# Recognizing a helical surface of a TrmB domain with a minibinder

A surface that mixes hydrocarbon with charge poses a double problem: a partner must shield the nonpolar side chains from water without stranding the charged groups beside them. The helices of the target, a transcription regulator TrmB N-terminal domain-containing protein from Heimdallarchaeum, presented such a surface to a 76-residue, three-helix minibinder. All structures and binding effects described here were computed, not measured.

Target sequence: MPIDRCFTKLPEVVKQGKRCDIFECLFGMKPIQVRIYFYSLKKPRHIIEIASFINRDRTTALRLTNDLIKKGLIKKTAKKLEKGGIKYSYSGVSEKKAKKMLLETLREMEHALNNFIELNWLKLEEEIEEELNEEIIF

Starting binder sequence: SSSSLKKELSELIEETKKKIKKVLKSKEMGKEEKKEEIKKILMEGLFKVFEIAMKNPENAEEVFMIFFRALFSMFS

Computed backbone of the complex, before any changes:
Amino acid sequence: MPIDRCFTKLPEVVKQGKRCDIFECLFGMKPIQVRIYFYSLKKPRHIIEIASFINRDRTTALRLTNDLIKKGLIKKTAKKLEKGGIKYSYSGVSEKKAKKMLLETLREMEHALNNFIELNWLKLEEEIEEELNEEIIF
Amino acid sequence: SSSSLKKELSELIEETKKKIKKVLKSKEMGKEEKKEEIKKILMEGLFKVFEIAMKNPENAEEVFMIFFRALFSMFS
């Protein structure tokens, strides 16, 4: 969804208590992927832990986590087991990198915020005028 | 702590609302100038709420929702 469409819908979504796609617009992450990122940021996680945390099967958790690796938000580390095989752990990359992603979308956000302000300007003016009139009367 | 997080979020929300109201009440700014300044204030608020969310990453989406709900009350 384009970022300006997200901002246009946001007041109604928030008012209705619905989940918001703001993270998807800003970071290119589904809400479930936001949970994976922060869960693995706290400490390295095995895929079974991630699957359990998001209440999904292993294949789905791998697909979502691999997409985050492709975006550079999760680092995959391999450890060879003593009896053979490989154990993978998944770690969220630093918050500095996530903040950098937000900064890289700022131009698109600027246009979306301009549209949002234009659409809501009269309501914002009415709210302030009502507040000022209350202060003057008393 | 959870108490510290809620306080920091509440302070950010109130600071952001106060800045917006000050711009709107200004008699020295034209309409388009006010819109540009409010855009800047909202952009700064977004960066700050992101920083707060990183301190409690399991609740990051909720922190953003609280921030936007509080600010959108000014538009409704």
């Amino acid at each position: 969804m384009p970022i300006d469409r997200c901002f246009t819908k946001l007041p109604e979504v928030v008012k209705q208590g619905k989940r918001c796609d703001i993270f998807e617009c800003l970071f290119g992450m589904k809400p479930i992927q936001v949970r994976i990122y922060f869960y693995s940021l706290k400490k390295p996680r095995h895929i079974i832990e991630i699957a359990s945390f998001i209440n999904r099967d292993r294949t789905t958790a791998l697909r979502l986590t691999n997409d985050l690796i492709k975006k550079g938000l999760i680092k995959k580390t391999a450890k060879k087991l003593e009896k053979g095989g490989i154990k993978y752990s998944y770690s969220g990359v630093s918050e500095k990198k996530a903040k950098k992603m937000l900064l890289e979308t700022l131009r698109e956000m600027e246009h979306a915020l301009n549209n949002f302000i234009e659409l809501n300007w009269l309501k914002l003016e009415e709210e302030i005028e009502e507040e000022l009139n209350e202060e003057i009367i008393f | 702590s959870s108490s510290s997080l809620k306080k920091e979020l509440s302070e950010l929300i109130e600071e952001t609302k106060k800045k917006i109201k000050k711009v709107l009440k200004s008699k020295e700014m034209g309409k388009e100038e006010k819109k540009e300044e409010i855009k800047k204030i909202l952009m700064e608020g977004l960066f700050k709420v992101f920083e707060i969310a990183m301190k409690n990453p399991e609740n990051a989406e909720e922190v953003f929702m609280i921030f936007f709900r509080a600010l959108f009350s000014m538009f409704s």

The starting binder could not be placed reliably on the target. Each variant was compared with the working design, the best binder up to that point, and all substitutions were in the binder.

## K39F/E61D

The K39F/E61D pair was expected to enhance affinity and gave the new working design. A defined complex emerged, with F39 in helix 2 lying against target L106 and L113. In helix 3, D61 formed a salt bridge with target R35 and touched F23 and P31. A phenyl ring suits leucines better than a charged lysine does, and aspartate holds its charge closer to the backbone than glutamate, but neither contribution was isolated.

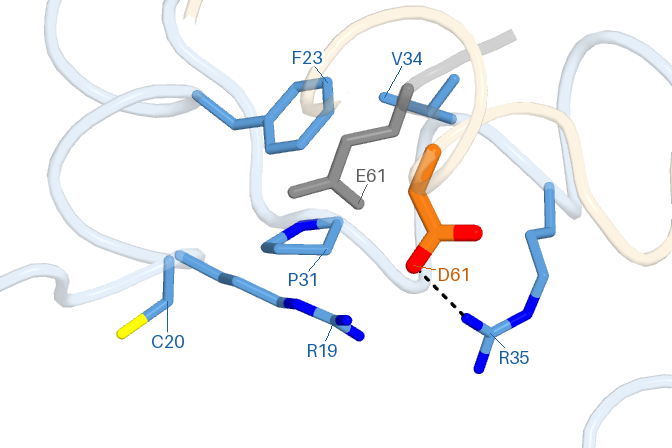
E61D near target F23, P31 and R35, with the old side chain gray, the new one orange and target residues blue. In every panel, a dashed line is a polar contact in that particular model; the text goes by what most predictions agree on, which may be fewer bonds.

## F47M/F64Y/S76N

This combination was predicted to be damaging and was dropped. In helix 2, M47 kept the phenylalanine's contacts with target K99 and L102 and added L103. In helix 3, Y64 stayed among target F23, F27 and F38. At the C terminus, N76 lost the serine's backbone hydrogen bond with target K123 and only grazed the surface. That loss, or a hydroxyl placed among nonpolar rings, may have been responsible.

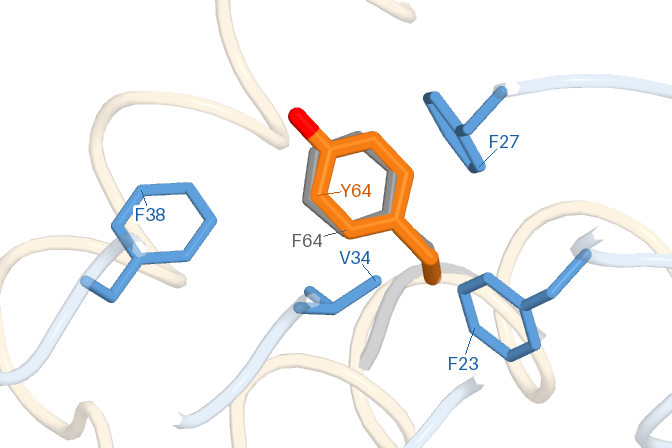
F64Y among target F23, F27, V34 and F38.

## R69M

R69M, in helix 3, was predicted to be tolerated, and the working design stayed as it was. Arginine had donated a hydrogen bond to the backbone of target G17, whereas methionine leaned on target V14. Binder F68 also lost contact with target F27. The polar and nonpolar arrangements appeared to be of similar worth.

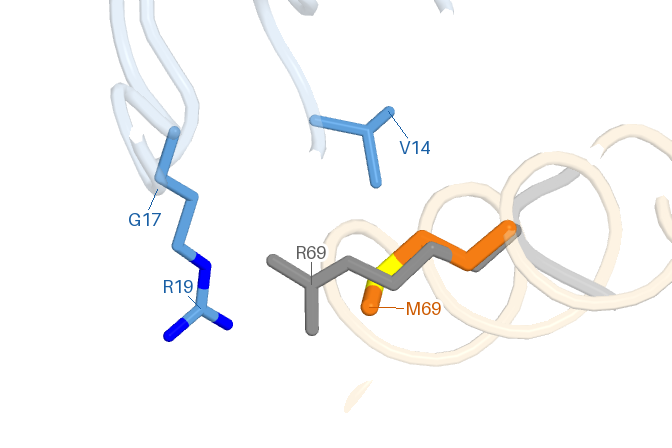
R69M beside target V14, G17 and R19.

## K35F

Enhanced affinity was expected from K35F, which was carried forward. The lysine in helix 2 had formed a salt bridge with target E118, while the phenylalanine rested on target N114 and I117. Exposed ion pairs compete with water, so covering the isoleucine with a ring plausibly repaid the lost bridge.

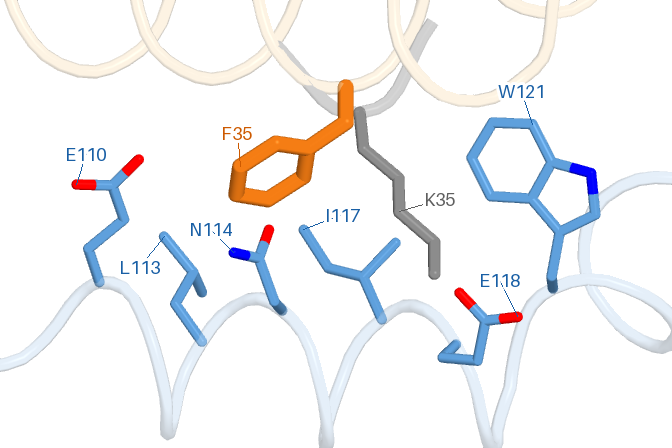
K35F with target N114, I117, E118 and W121.

## A60M/F72W

These helix 3 substitutions were predicted to be severely damaging and were not kept. A60 had sat against target F38, and F72 against target L10 and V14, but the variant had no dependable binding mode. Both side chains grew, which suggested crowding at one site or both.

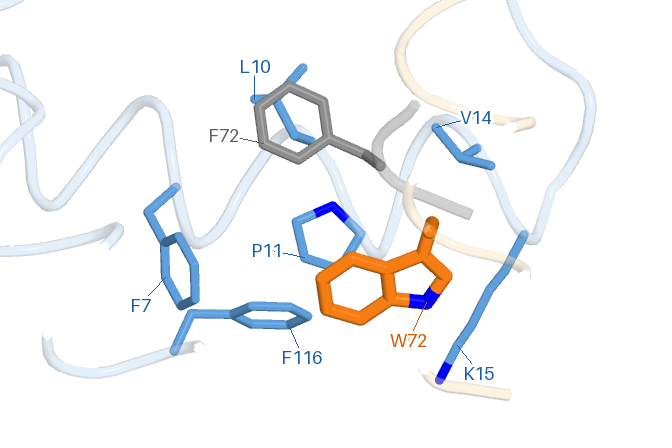
F72W near target F7, L10, V14 and F116.

## E51V/E58K/F64I

E51V/E58K/F64I was expected to reduce affinity sharply and was discarded. In helix 2, E51 had paired with target K99, although it lay near the like charge of target E95. E58, in a loop, had touched target F53, and F64 had met target F23 and F38. No credible complex remained, so the removal of an ion pair, the charge reversal and the loss of a ring could not be weighed separately.

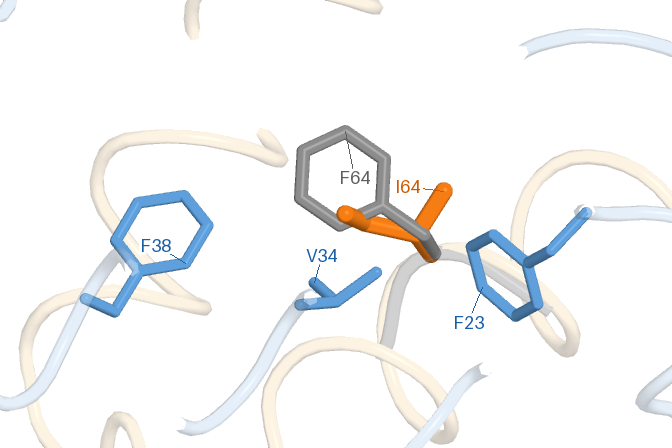
F64I overlaid on the earlier pose, with target F23, V34 and F38.

## M65S

On its own, M65S was predicted to be damaging, so methionine stayed at this helix 3 position. It had lain along target R19, whereas serine made a hydrogen bond to the backbone of target C20. Nearby, binder F68 exchanged target L26 for C20. The new bond apparently did not compensate for the packing that the longer side chain supported.

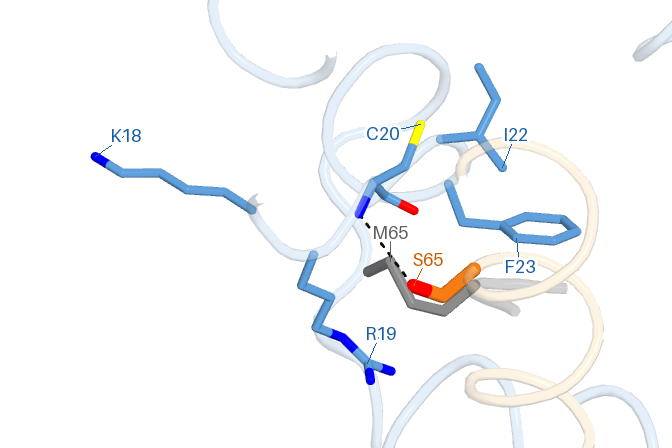
M65S beside target R19, C20 and I22.

## F35Y/F50I/F75Q

A large reduction in affinity was expected for F35Y/F50I/F75Q, which was set aside. F35 had covered target N114 and I117. F50, in helix 2, had occupied a pocket lined by target Y37, F38, L41, E95, A98 and K99. F75, ending helix 3, had met target F116, I117 and L124. With all three changed, the binder could no longer be positioned with confidence, and no single substitution could be blamed.

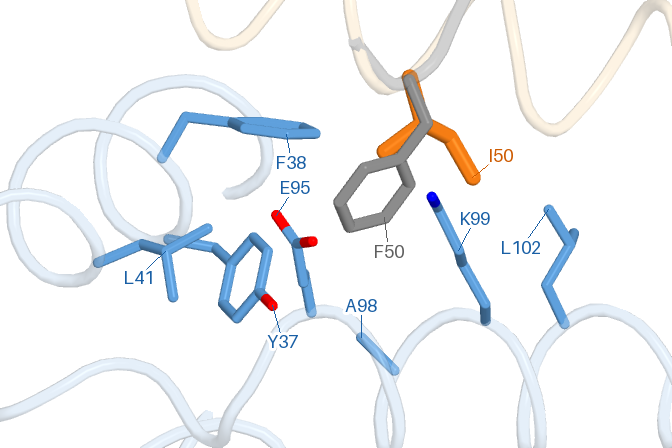
F50I overlaid on the earlier pose, with target Y37, F38, L41 and A98.

## F50E

F50E alone was predicted to be severely damaging, and phenylalanine was retained. Replacing the ring that had lain between target Y37, F38, L41 and A98 was enough to abolish a well-defined complex. A carboxylate there would probably have had to shed water in largely nonpolar surroundings, close to the negative charge of target E95.

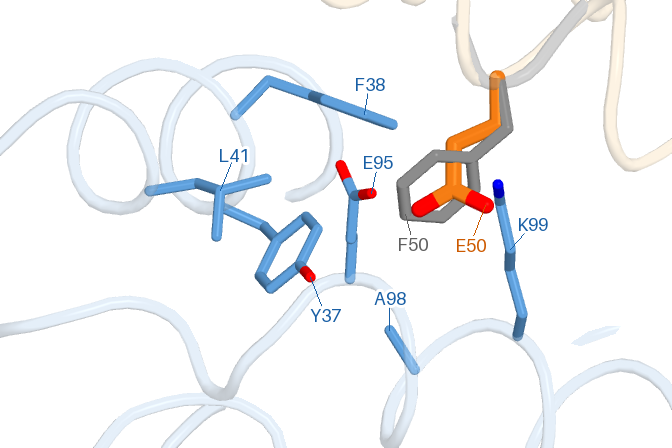
F50E overlaid on the earlier pose, with target Y37, F38, E95 and K99.

## E58R/A60G

Together, E58R and A60G were expected to reduce affinity greatly and were rejected. E58 had contacted target F53 and A60 target F38, but no reliable arrangement was found for their replacements. Glycine removes a methyl group and tends to loosen helices, while arginine may have been repelled by target R35. Either effect could have mattered.

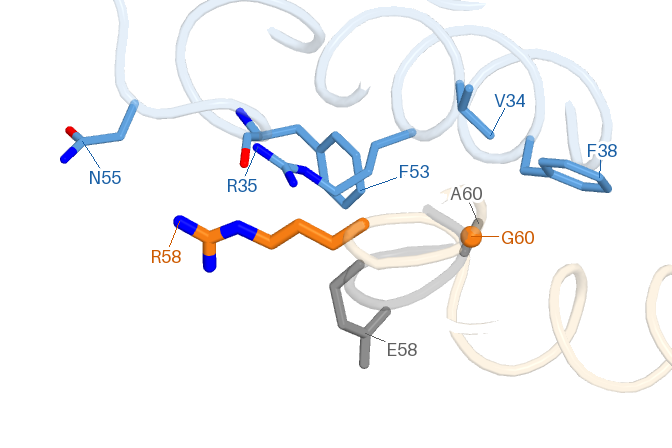
A60G and E58R overlaid on the earlier pose, with target R35, F38 and F53.

## V49A/S76Q

V49A/S76Q was predicted to be tolerated but brought no gain and was not adopted. Position 49, in helix 2, made no lasting target contact with either side chain. S76 had by then only brushed target F116 and N120, and glutamine found no steady partner. Both positions seemed peripheral to recognition.

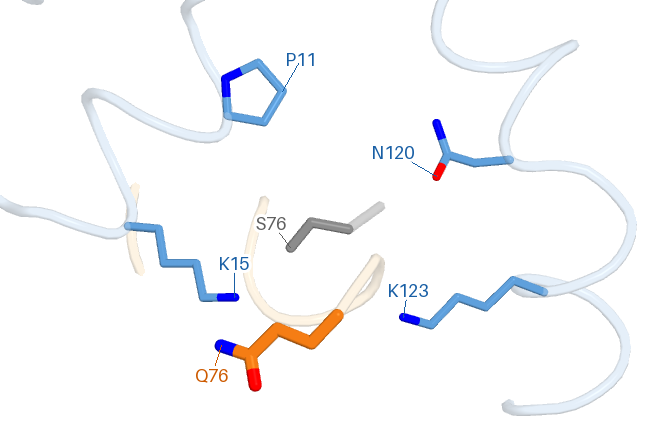
S76Q near target P11, K15, N120 and K123.

## M43D/R69H/F75D

Reduced affinity was expected from M43D/R69H/F75D, which was not kept. The binder shifted on the target. In helix 2, M43 had touched target L103 and L106, whereas aspartate kept L103 and gained a salt bridge and a backbone hydrogen bond with target K99. H69, like the arginine, merely skimmed target G17. D75 gave up the contacts with target F116, I117 and L124 and a backbone hydrogen bond with N120. Lost nonpolar packing probably outweighed the new polar bonds.

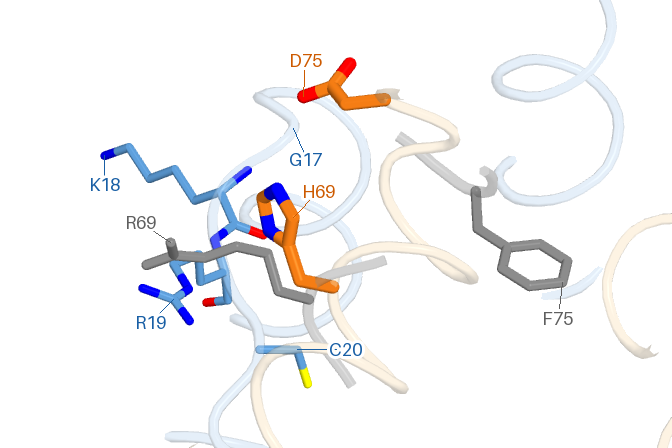
F75D and R69H, with the old binder overlaid on the new pose and target G17, K18, R19 and C20 drawn.

## K25Y

In helix 1, K25Y was predicted to be tolerated without benefit, so lysine remained. Both residues touched target I128, and tyrosine also reached target E131 and hydrogen-bonded to it. Binder E36 meanwhile approached the like charge of target E110, which may have offset the gain.

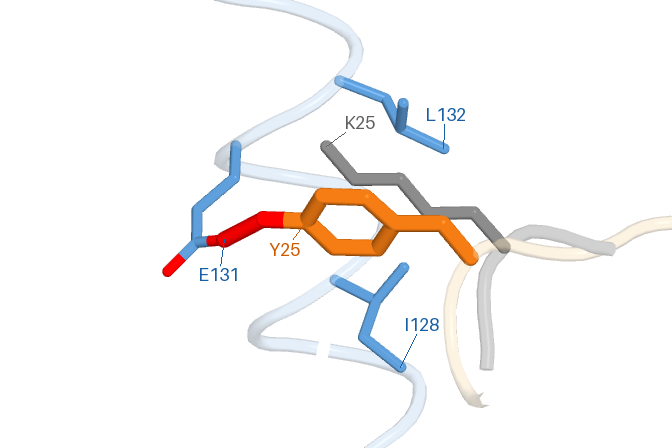
K25Y beside target I128, E131 and L132.

## F35K/D61E/M65K

This variant was predicted to be highly damaging and was abandoned. F35 had rested on target N114 and I117, D61 had bridged to target R35 amid F23, P31 and V34, and M65 had lain along target R19. No trustworthy complex survived. Since K35 had earlier been compatible with a defined complex, the longer acid at 61 or a lysine facing target R19 probably contributed.

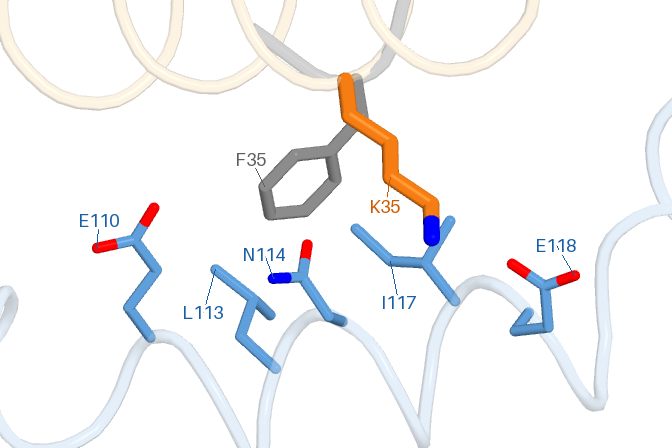
F35K overlaid on the earlier pose, with target N114, I117 and E118.

## F47L/M54V/R69M

F47L/M54V/R69M was predicted to be strongly advantageous and became the working design. L47 kept target K99 and traded L102 for L103. V54, late in helix 2, retained target F38 and E95 but released L41. M69 replaced a glancing contact at target G17 with packing against V14, and binder F72 gained target F116.

R69M had been neutral in an earlier background, hinting that the smaller helix 2 residues, or the combination, improved the fit. These modest contact changes did not explain the size of the effect.

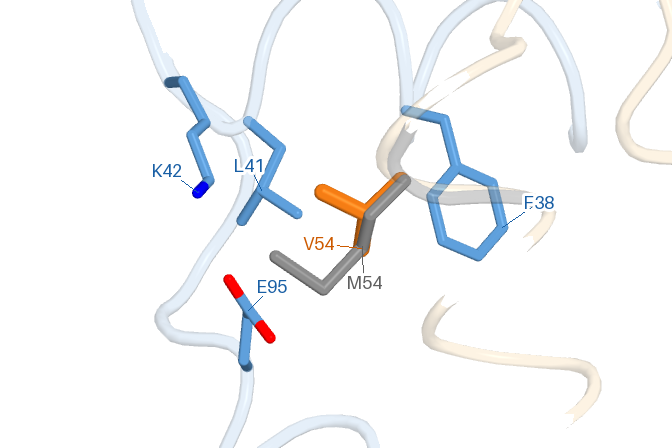
M54V with target F38, L41, K42 and E95.

## F68M/F72L

Affinity was expected to be essentially unchanged by F68M/F72L, and both helix 3 phenylalanines were retained. M68 kept target L26 but lost I22, while L72 kept target L10 and F116 but lost F7. Nonpolar character seemed to matter more here than aromaticity.

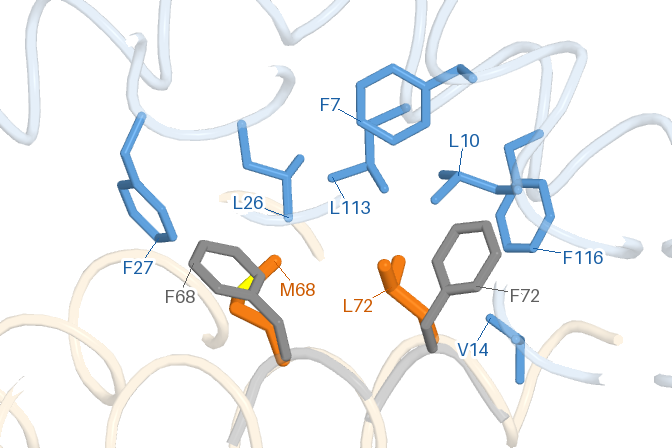
F72L and F68M near target F7, L10, L26 and F116.

## The final design and what the target favored

The best design overall carried K35F/K39F/F47L/M54V/E61D/R69M, which together were expected to enhance affinity greatly over the start and gave a confidently modelled interface.

Final binder sequence: SSSSLKKELSELIEETKKKIKKVLKSKEMGKEEKFEEIFKILMEGLLKVFEIAVKNPENADEVFMIFFMALFSMFS

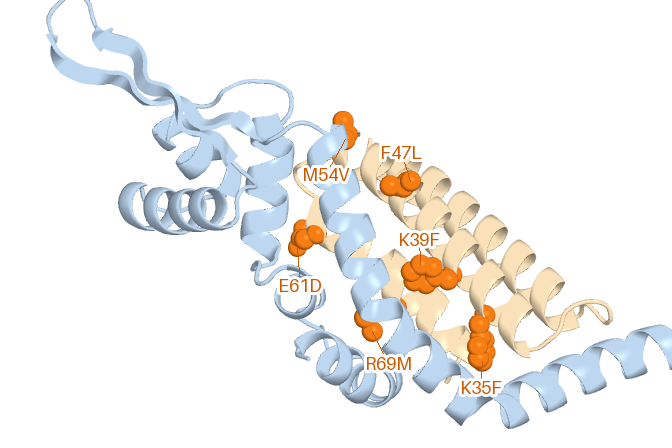
The whole final complex, with the target pale blue, the binder pale orange and side chains that differ from the start as orange spheres.

The predictions favored a broad nonpolar face on binder helices 2 and 3. Single substitutions gave the clearest evidence: phenylalanine over glutamate at 50, by target Y37 and F38; phenylalanine over lysine at 35, by target I117; and methionine over serine at 65, along target R19. Grouped substitutions supported, less directly, phenylalanine at 39, 64 and 75, alanine at 60, compact aliphatic residues at 47 and 54, and aspartate at 61 to pair with target R35.

Binder positions 25, 49, 69 and 76 allowed some latitude, and 68 and 72 accepted nonaromatic hydrophobic residues. The predictions disfavored variants that put charged or polar groups at the nonpolar anchors, enlarged 60 and 72 together, or included a positive charge at 58. Where nonpolar packing was given up for a new hydrogen bond or salt bridge, predicted affinity fell.